# Side-chain replacements in a minibinder for YedK

The target is the putative SOS response-associated peptidase YedK from *Azonexus fungiphilus*.

Target sequence: MCHSFELKASASLLLRHCPGLPLAAGERIRREQIVPGDQALVVAGGSGWLARWGLVGSFLERAPRQPPLCLDTEGLAERPFYGRLLRHNRCLVPASALAVGGWRLSHRRGRLLWLAGVCDRHADAGPTCALLTVATNVTVDARIPLILHDDEAAAWLAAGWAPAAGELAELCQPAARPALHAEARCNPGRLPQLAFDFA

Starting minibinder: MERIKIDDDGSLIVIDKENGFIVRFNEDGTAYILNENGEISRTMSKEDQIYYLYYLLDELDVEGDSEKKELVRRQLRRMLRRLRRQ

Structure prediction before any mutation:
Amino acid sequence: MCHSFELKASASLLLRHCPGLPLAAGERIRREQIVPGDQALVVAGGSGWLARWGLVGSFLERAPRQPPLCLDTEGLAERPFYGRLLRHNRCLVPASALAVGGWRLSHRRGRLLWLAGVCDRHADAGPTCALLTVATNVTVDARIPLILHDDEAAAWLAAGWAPAAGELAELCQPAARPALHAEARCNPGRLPQLAFDFA
Amino acid sequence: MERIKIDDDGSLIVIDKENGFIVRFNEDGTAYILNENGEISRTMSKEDQIYYLYYLLDELDVEGDSEKKELVRRQLRRMLRRLRRQ
């Protein structure tokens, strides 16, 4: 399971994909490690903001001690609450790499990884988000964030679009996801077999 | 897991002992958050009530008694129907 990611990108690259971001053209984003509870850049509705990684529903009196970081996509569209989040509160989280099992996973061609997510705003906790995750289909039961291609990312944010259960399942097929490059980090631990074999 | 029970007057009570608050959904369509001292800390908007009730349907974990769990689900759906008609 992914417990951190990085974002190293120029503002011009981010603005090319999301022109409404409040970034200066010469600005560079250098976030080496974004962990649970950190603020991450999220994109929705033609804009972007910082949202804490750890979803806090607007209706809650207080943030949970362990707010959801990742939402498994299986059956998610049919659930009363999370299905409503998918219909009304979709966001994207750009990343340059993911940390999974001691490995750094990045786009094979060096592009941004567009992570599918949901967001909400809480009166005390402010903006928050969670990532959607998919299972790998090899012998290792590992989950990684749902990574969208650029055209899928644009559709994900489009007003009025909402994934039906079949559409979400299709997005979650491993063969349809962007190819990843994997490299070892210090103390790589247990390697997710799919991340290595697919790269 | 949050504790969920139905009070004698039909109100739905959600107890979060770890964080020291109670959420009370009343039959008249209002809802209150009570702090550790039993005082109303705020009222919930209709929109927040609807989202919370959907959340409880997703996360419902009334342990043990399947009949009790079904009673809670029935009350949740009834309260949702009332709020959505307003």

Every structure and change in binding described here is computed rather than measured.

## Round 1: D58E

Could D58E cost the binder some of its grip? Yes, the predicted grip loosens. Asp58, on the binder's first helix, rests against the target's Arg79, Pro80 and Phe81 and hydrogen-bonds to the backbone of Phe81 and Tyr82. With glutamate, no reliable bound arrangement emerges. The charge is unchanged, so the extra carbon probably spoils the geometry of those bonds. Asp58 stays.

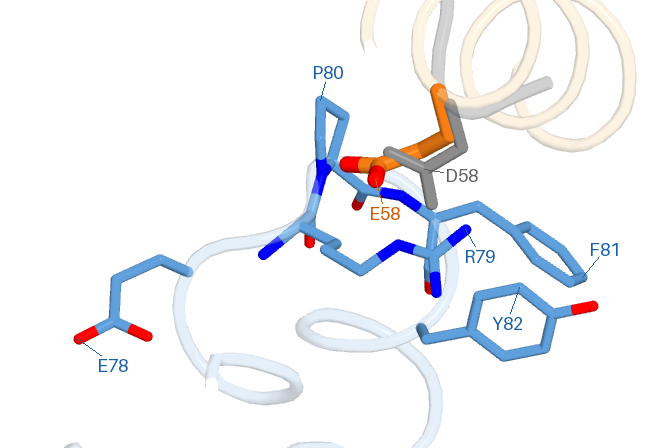
D58E overlaid on the earlier pose, with the old side chain gray, the new one orange, and the target's Glu78 through Tyr82 blue. The close-ups each come from a single predicted structure, whose polar contacts are dashed; the text counts only contacts that most of the models share.

## Round 2: L57I

Does L57I disrupt association with the target? Yes, in the prediction it does. The binder's Leu57 lies against the target's Pro80, while the isoleucine variant cannot be placed with confidence. Isoleucine branches nearer the backbone, which may suit this helical position less well. Leucine is kept.

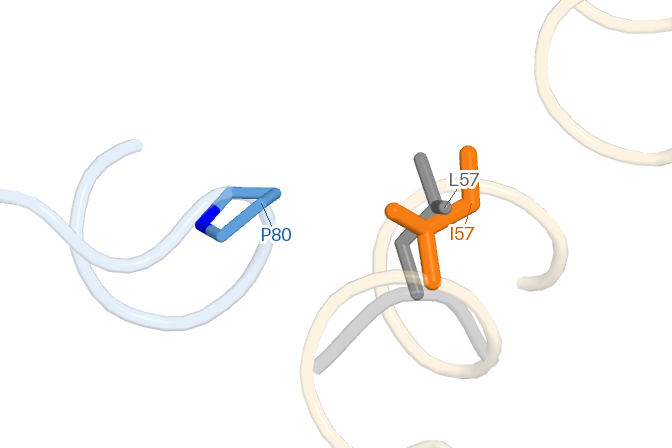
L57I overlaid on the earlier pose, beside the target's Pro80.

## Round 3: F21L

Does F21L make a better or a worse binder? A worse one, by prediction. Phe21, on the binder's third strand, lies against the target's Glu61 and Arg62, and leucine leaves the pose uncertain. A flat ring plausibly supports these long side chains better, and the starting design remains the best so far.

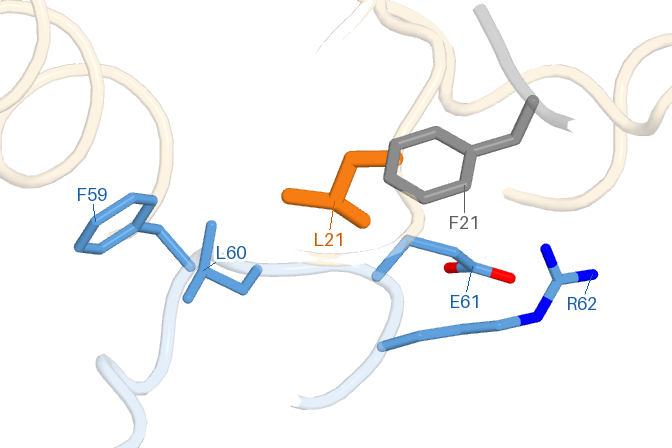
F21L overlaid on the earlier pose, near the target's Phe59 through Arg62.

## Round 4: Y51L

Could Y51L weaken the binder's hold? No, the predicted hold becomes much tighter. Tyr51, on the binder's first helix, touches the target's Phe59 and Arg84, whereas leucine touches only Phe59. The lost contact does not explain the gain, but a compact hydrophobic side chain may fit more easily against the target's ring. Y51L is carried forward.

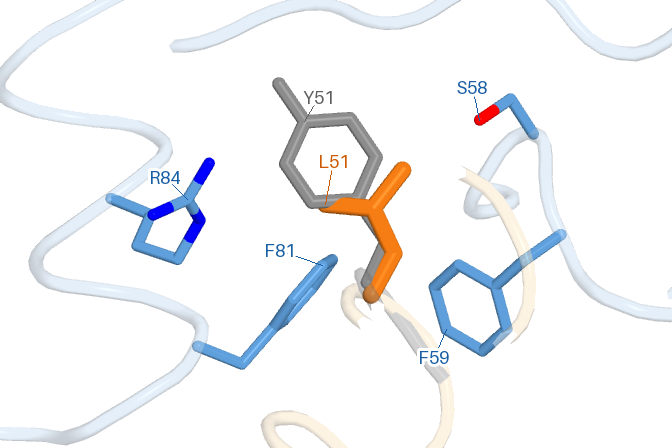
Y51L with the target's Ser58, Phe59, Phe81 and Arg84.

## Round 5: Y54L

Does Y54L interfere with association? No, the modelled association improves. One helical turn along, the binder's Tyr54 meets the target's Pro80, Phe81 and Arg84. Leucine keeps the first two, and the binder's Leu51 now reaches Arg84. Removing the ring may let the helix settle more comfortably. Y54L joins Y51L in the best design so far.

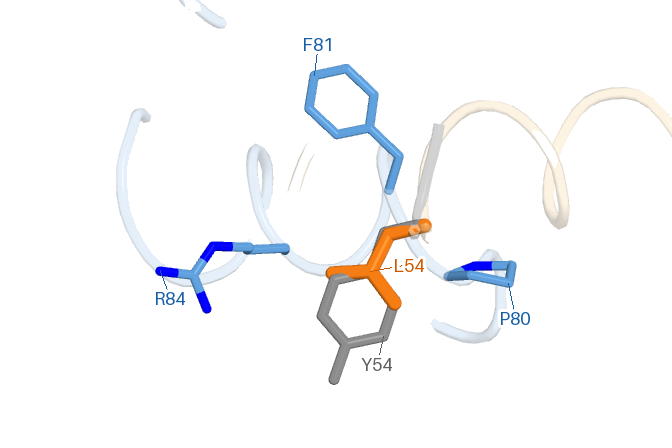
Y54L with the target's Pro80, Phe81 and Arg84.

## Round 6: Y52L/V62I

Is the binder better or worse with Y52L/V62I? Much worse, the prediction says. At binder position 52, leucine touches the target's Phe59 as tyrosine did. In a binder loop, Val62 grazes the target's Arg79, while isoleucine makes no lasting contact. The binder's Asn19 also shifts from the target's Arg62 to Leu60. These modest changes do not single out either replacement, and both are dropped.

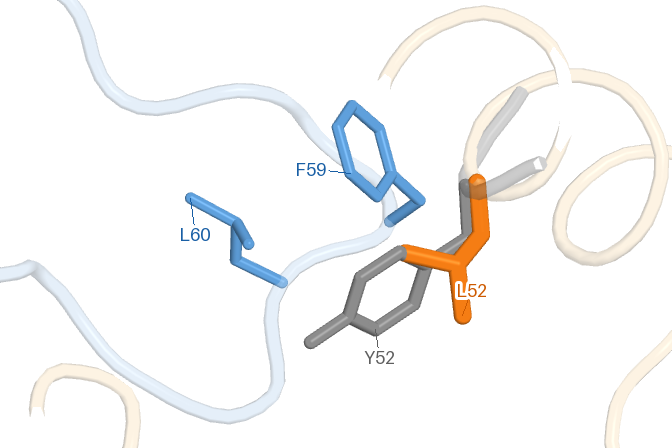
Y52L with the target's Phe59 and Leu60.

## Round 7: V62E

Could V62E loosen the grip? Yes, it is predicted to. Where the binder's Val62 only brushes the target's Arg79, glutamate forms a salt bridge with it. The contacts therefore do not explain the loss, though exposed ion pairs often gain little over being surrounded by water. Valine stays.

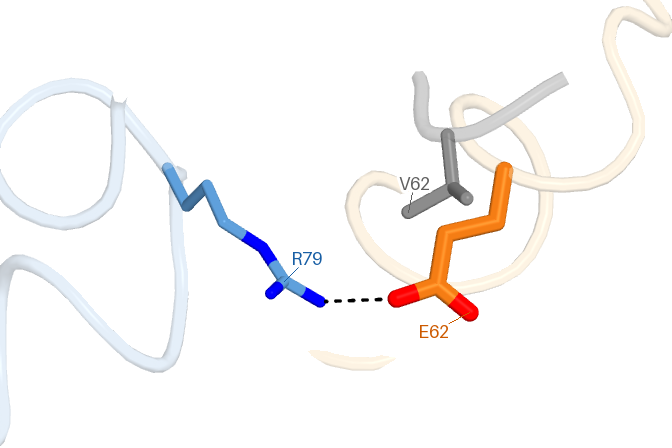
V62E beside the target's Arg79.

## Round 8: K17H/E67P

Does K17H/E67P disturb association? No, the computed association is about the same. Binder position 17 lies in a loop and position 67 on the second helix. Neither makes steady contact with the target before or after, which likely explains the indifference. The pair is not adopted.

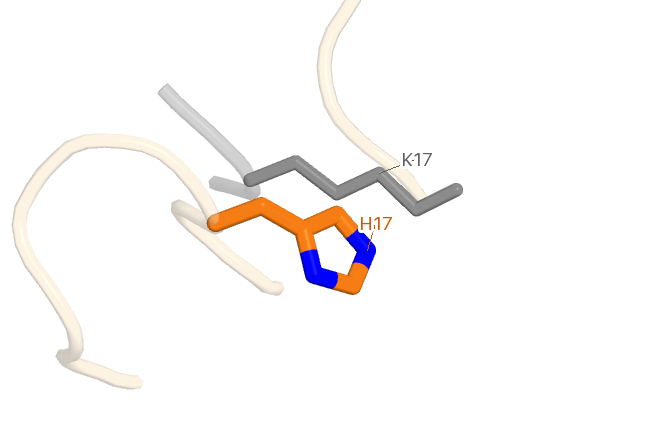
K17H, with no target residue near enough to draw.

## Round 9: L54F

Does L54F leave the binder better or worse off? Far worse off, as modelled. The binder's Leu54 fits against the target's Pro80 and Phe81, but phenylalanine yields no dependable pose. Leucine has now beaten two aromatic residues here, suggesting that a ring is too bulky or rigid for the best fit. Leu54 remains.

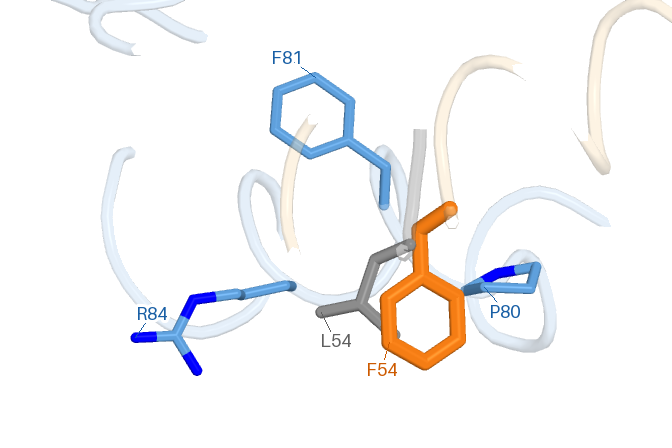
L54F overlaid on the earlier pose, near the target's Pro80, Phe81 and Arg84.

## Round 10: I33R/Y52K

Could I33R/Y52K cost the binder some grip? Yes, the predicted grip slackens. On the binder's fourth strand, arginine at 33 leans on the target's Glu61 as isoleucine did. Lysine at 52 keeps tyrosine's contact with the target's Phe59 and adds a salt bridge to Glu61. Both variants lacking the binder's Tyr52 fare worse, so its ring may matter, but each includes a second replacement. Neither change is kept.

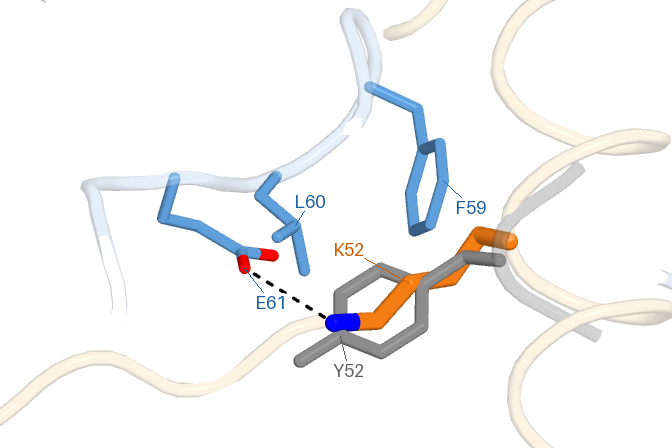
Y52K with the target's Phe59, Leu60 and Glu61.

## Round 11: N19Q/L51H

Does N19Q/L51H disrupt association? Yes, the predicted disruption is large. In a binder loop, Asn19 touches the target's Arg62. Glutamine keeps that contact, reaches Leu60 and hydrogen-bonds to the backbone of Glu61 and Arg62. Histidine at 51, like leucine, meets the target's Phe59 and Arg84. The binder's Glu18 gains contacts with the target's Pro64 and the backbone of Arg65, while the binder's Ile33 loses touch with Glu61.

A polar ring at 51 may be the problem, consistent with leucine beating tyrosine there, but the pair cannot establish that. Both are discarded.

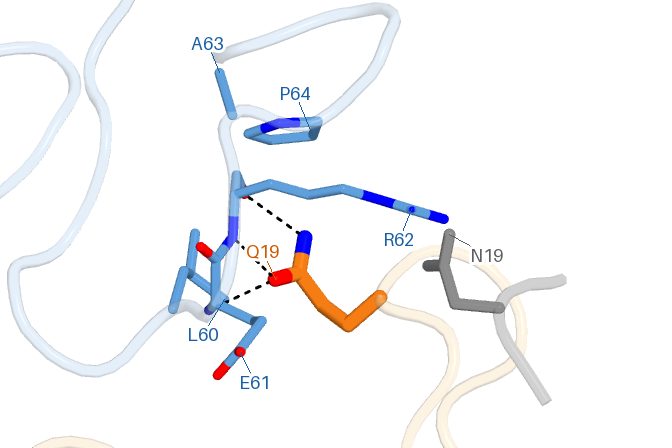
N19Q with the target's Leu60 through Pro64, the old binder overlaid on the new pose.

## Round 12: D58W

Does D58W give a better or a worse binder? A much worse one is predicted. In the best design so far, the binder's Asp58 contacts the target's Arg79 through Tyr82, with a salt bridge to Arg79 alongside its backbone hydrogen bonds. With tryptophan, the binder sits differently and this residue meets the target's Phe59 instead. A large ring presumably cannot replace a small, well-placed carboxylate, so Asp58 stays.

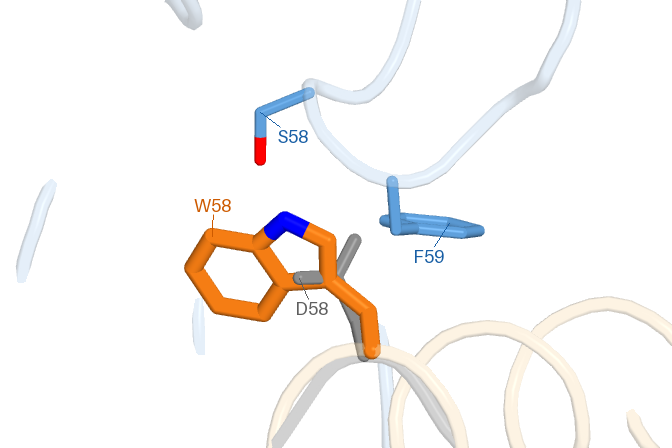
D58W with the target's Ser58 and Phe59, the old binder overlaid on the new pose.

## Round 13: R42Q

Could R42Q weaken the hold? Yes, the computed hold is far weaker. Arg42, on the binder's fifth strand, forms a salt bridge with the target's Glu61. With neutral glutamine, the binder shifts to another pose, where this residue merely skims the target's Glu78. The ion pair probably helps orient the binder, and arginine is retained.

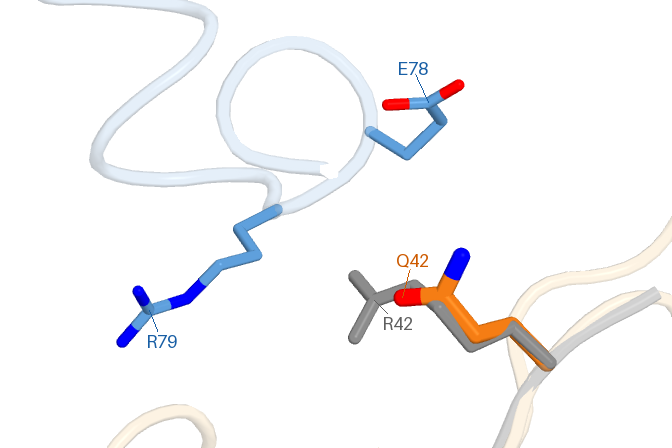
R42Q with the target's Glu78 and Arg79, the old binder overlaid on the new pose.

## Round 14: N19A/D58Y

Does N19A/D58Y hinder association? Yes, the modelled association suffers. The pose changes, and binder position 19 trades its contact with the target's Arg62 for a faint one with Arg87. Tyrosine at 58 gives up aspartate's bonds to the target's Arg79, Phe81 and Tyr82 and lands on Phe59. The resemblance to D58W points to losing aspartate, though N19A may contribute. Both are dropped.

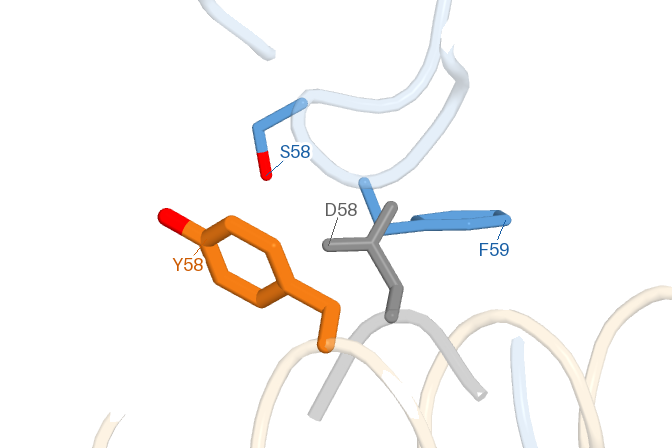
D58Y with the target's Ser58 and Phe59, the old binder overlaid on the new pose.

## Round 15: F21Y/D48R

Does F21Y/D48R make a better or a worse binder? A better one, by prediction. Tyrosine at 21 preserves the binder's ring against the target's Glu61 and Arg62. On the binder's first helix, Asp48 simply touches the target's Phe59. Arginine keeps that contact, hydrogen-bonds to the backbone of Phe59 and Leu60, and forms a salt bridge with Glu61. The binder's Glu18 also gains a hydrogen bond to the backbone of the target's Arg65, and the backbone of the binder's Asn19 gains one to the target's Arg62.

A long, positive hydrogen-bond donor seems well matched to this target loop, but the two replacements share the credit. Both are carried forward.

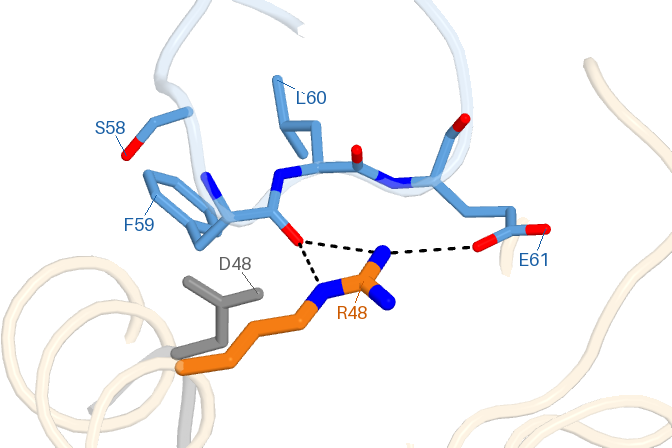
D48R with the target's Ser58 through Glu61.

## What the predictions favor

The best design overall carries F21Y/D48R/Y51L/Y54L. It has a confidently modelled interface and is predicted to bind far better than the start.

Final sequence: MERIKIDDDGSLIVIDKENGYIVRFNEDGTAYILNENGEISRTMSKERQILYLLYLLDELDVEGDSEKKELVRRQLRRMLRRLRRQ

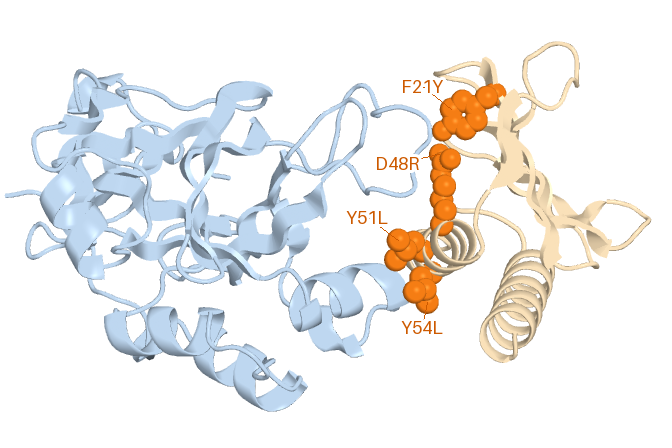
The final complex, with the target pale blue, the binder pale orange, and side chains that differ from the start as orange spheres.

Against the target's Phe59, Pro80, Phe81 and Arg84, the predictions favor a hydrophobic helix face, with leucine at binder positions 51, 54 and 57. The binder's Tyr52 and Tyr55 add to this face, though neither is tested alone. Position 58 calls for aspartate, which pairs with the target's Arg79 and bonds to the backbone of Phe81 and Tyr82.

Along the target's loop around Glu61, they favor arginine at binder position 42 and an aromatic ring at 21, with the best design pairing Tyr21 with Arg48. The binder's Glu18, Asn19 and Ile33 complete this side.

The changes to avoid in the binder are rings at 51 or 54, isoleucine at 57, leucine at 21, a longer or bulkier residue at 58, and loss of the charge at 42. Extra salt bridges are no guarantee either, since glutamate at binder position 62 gains one and is still predicted to bind worse.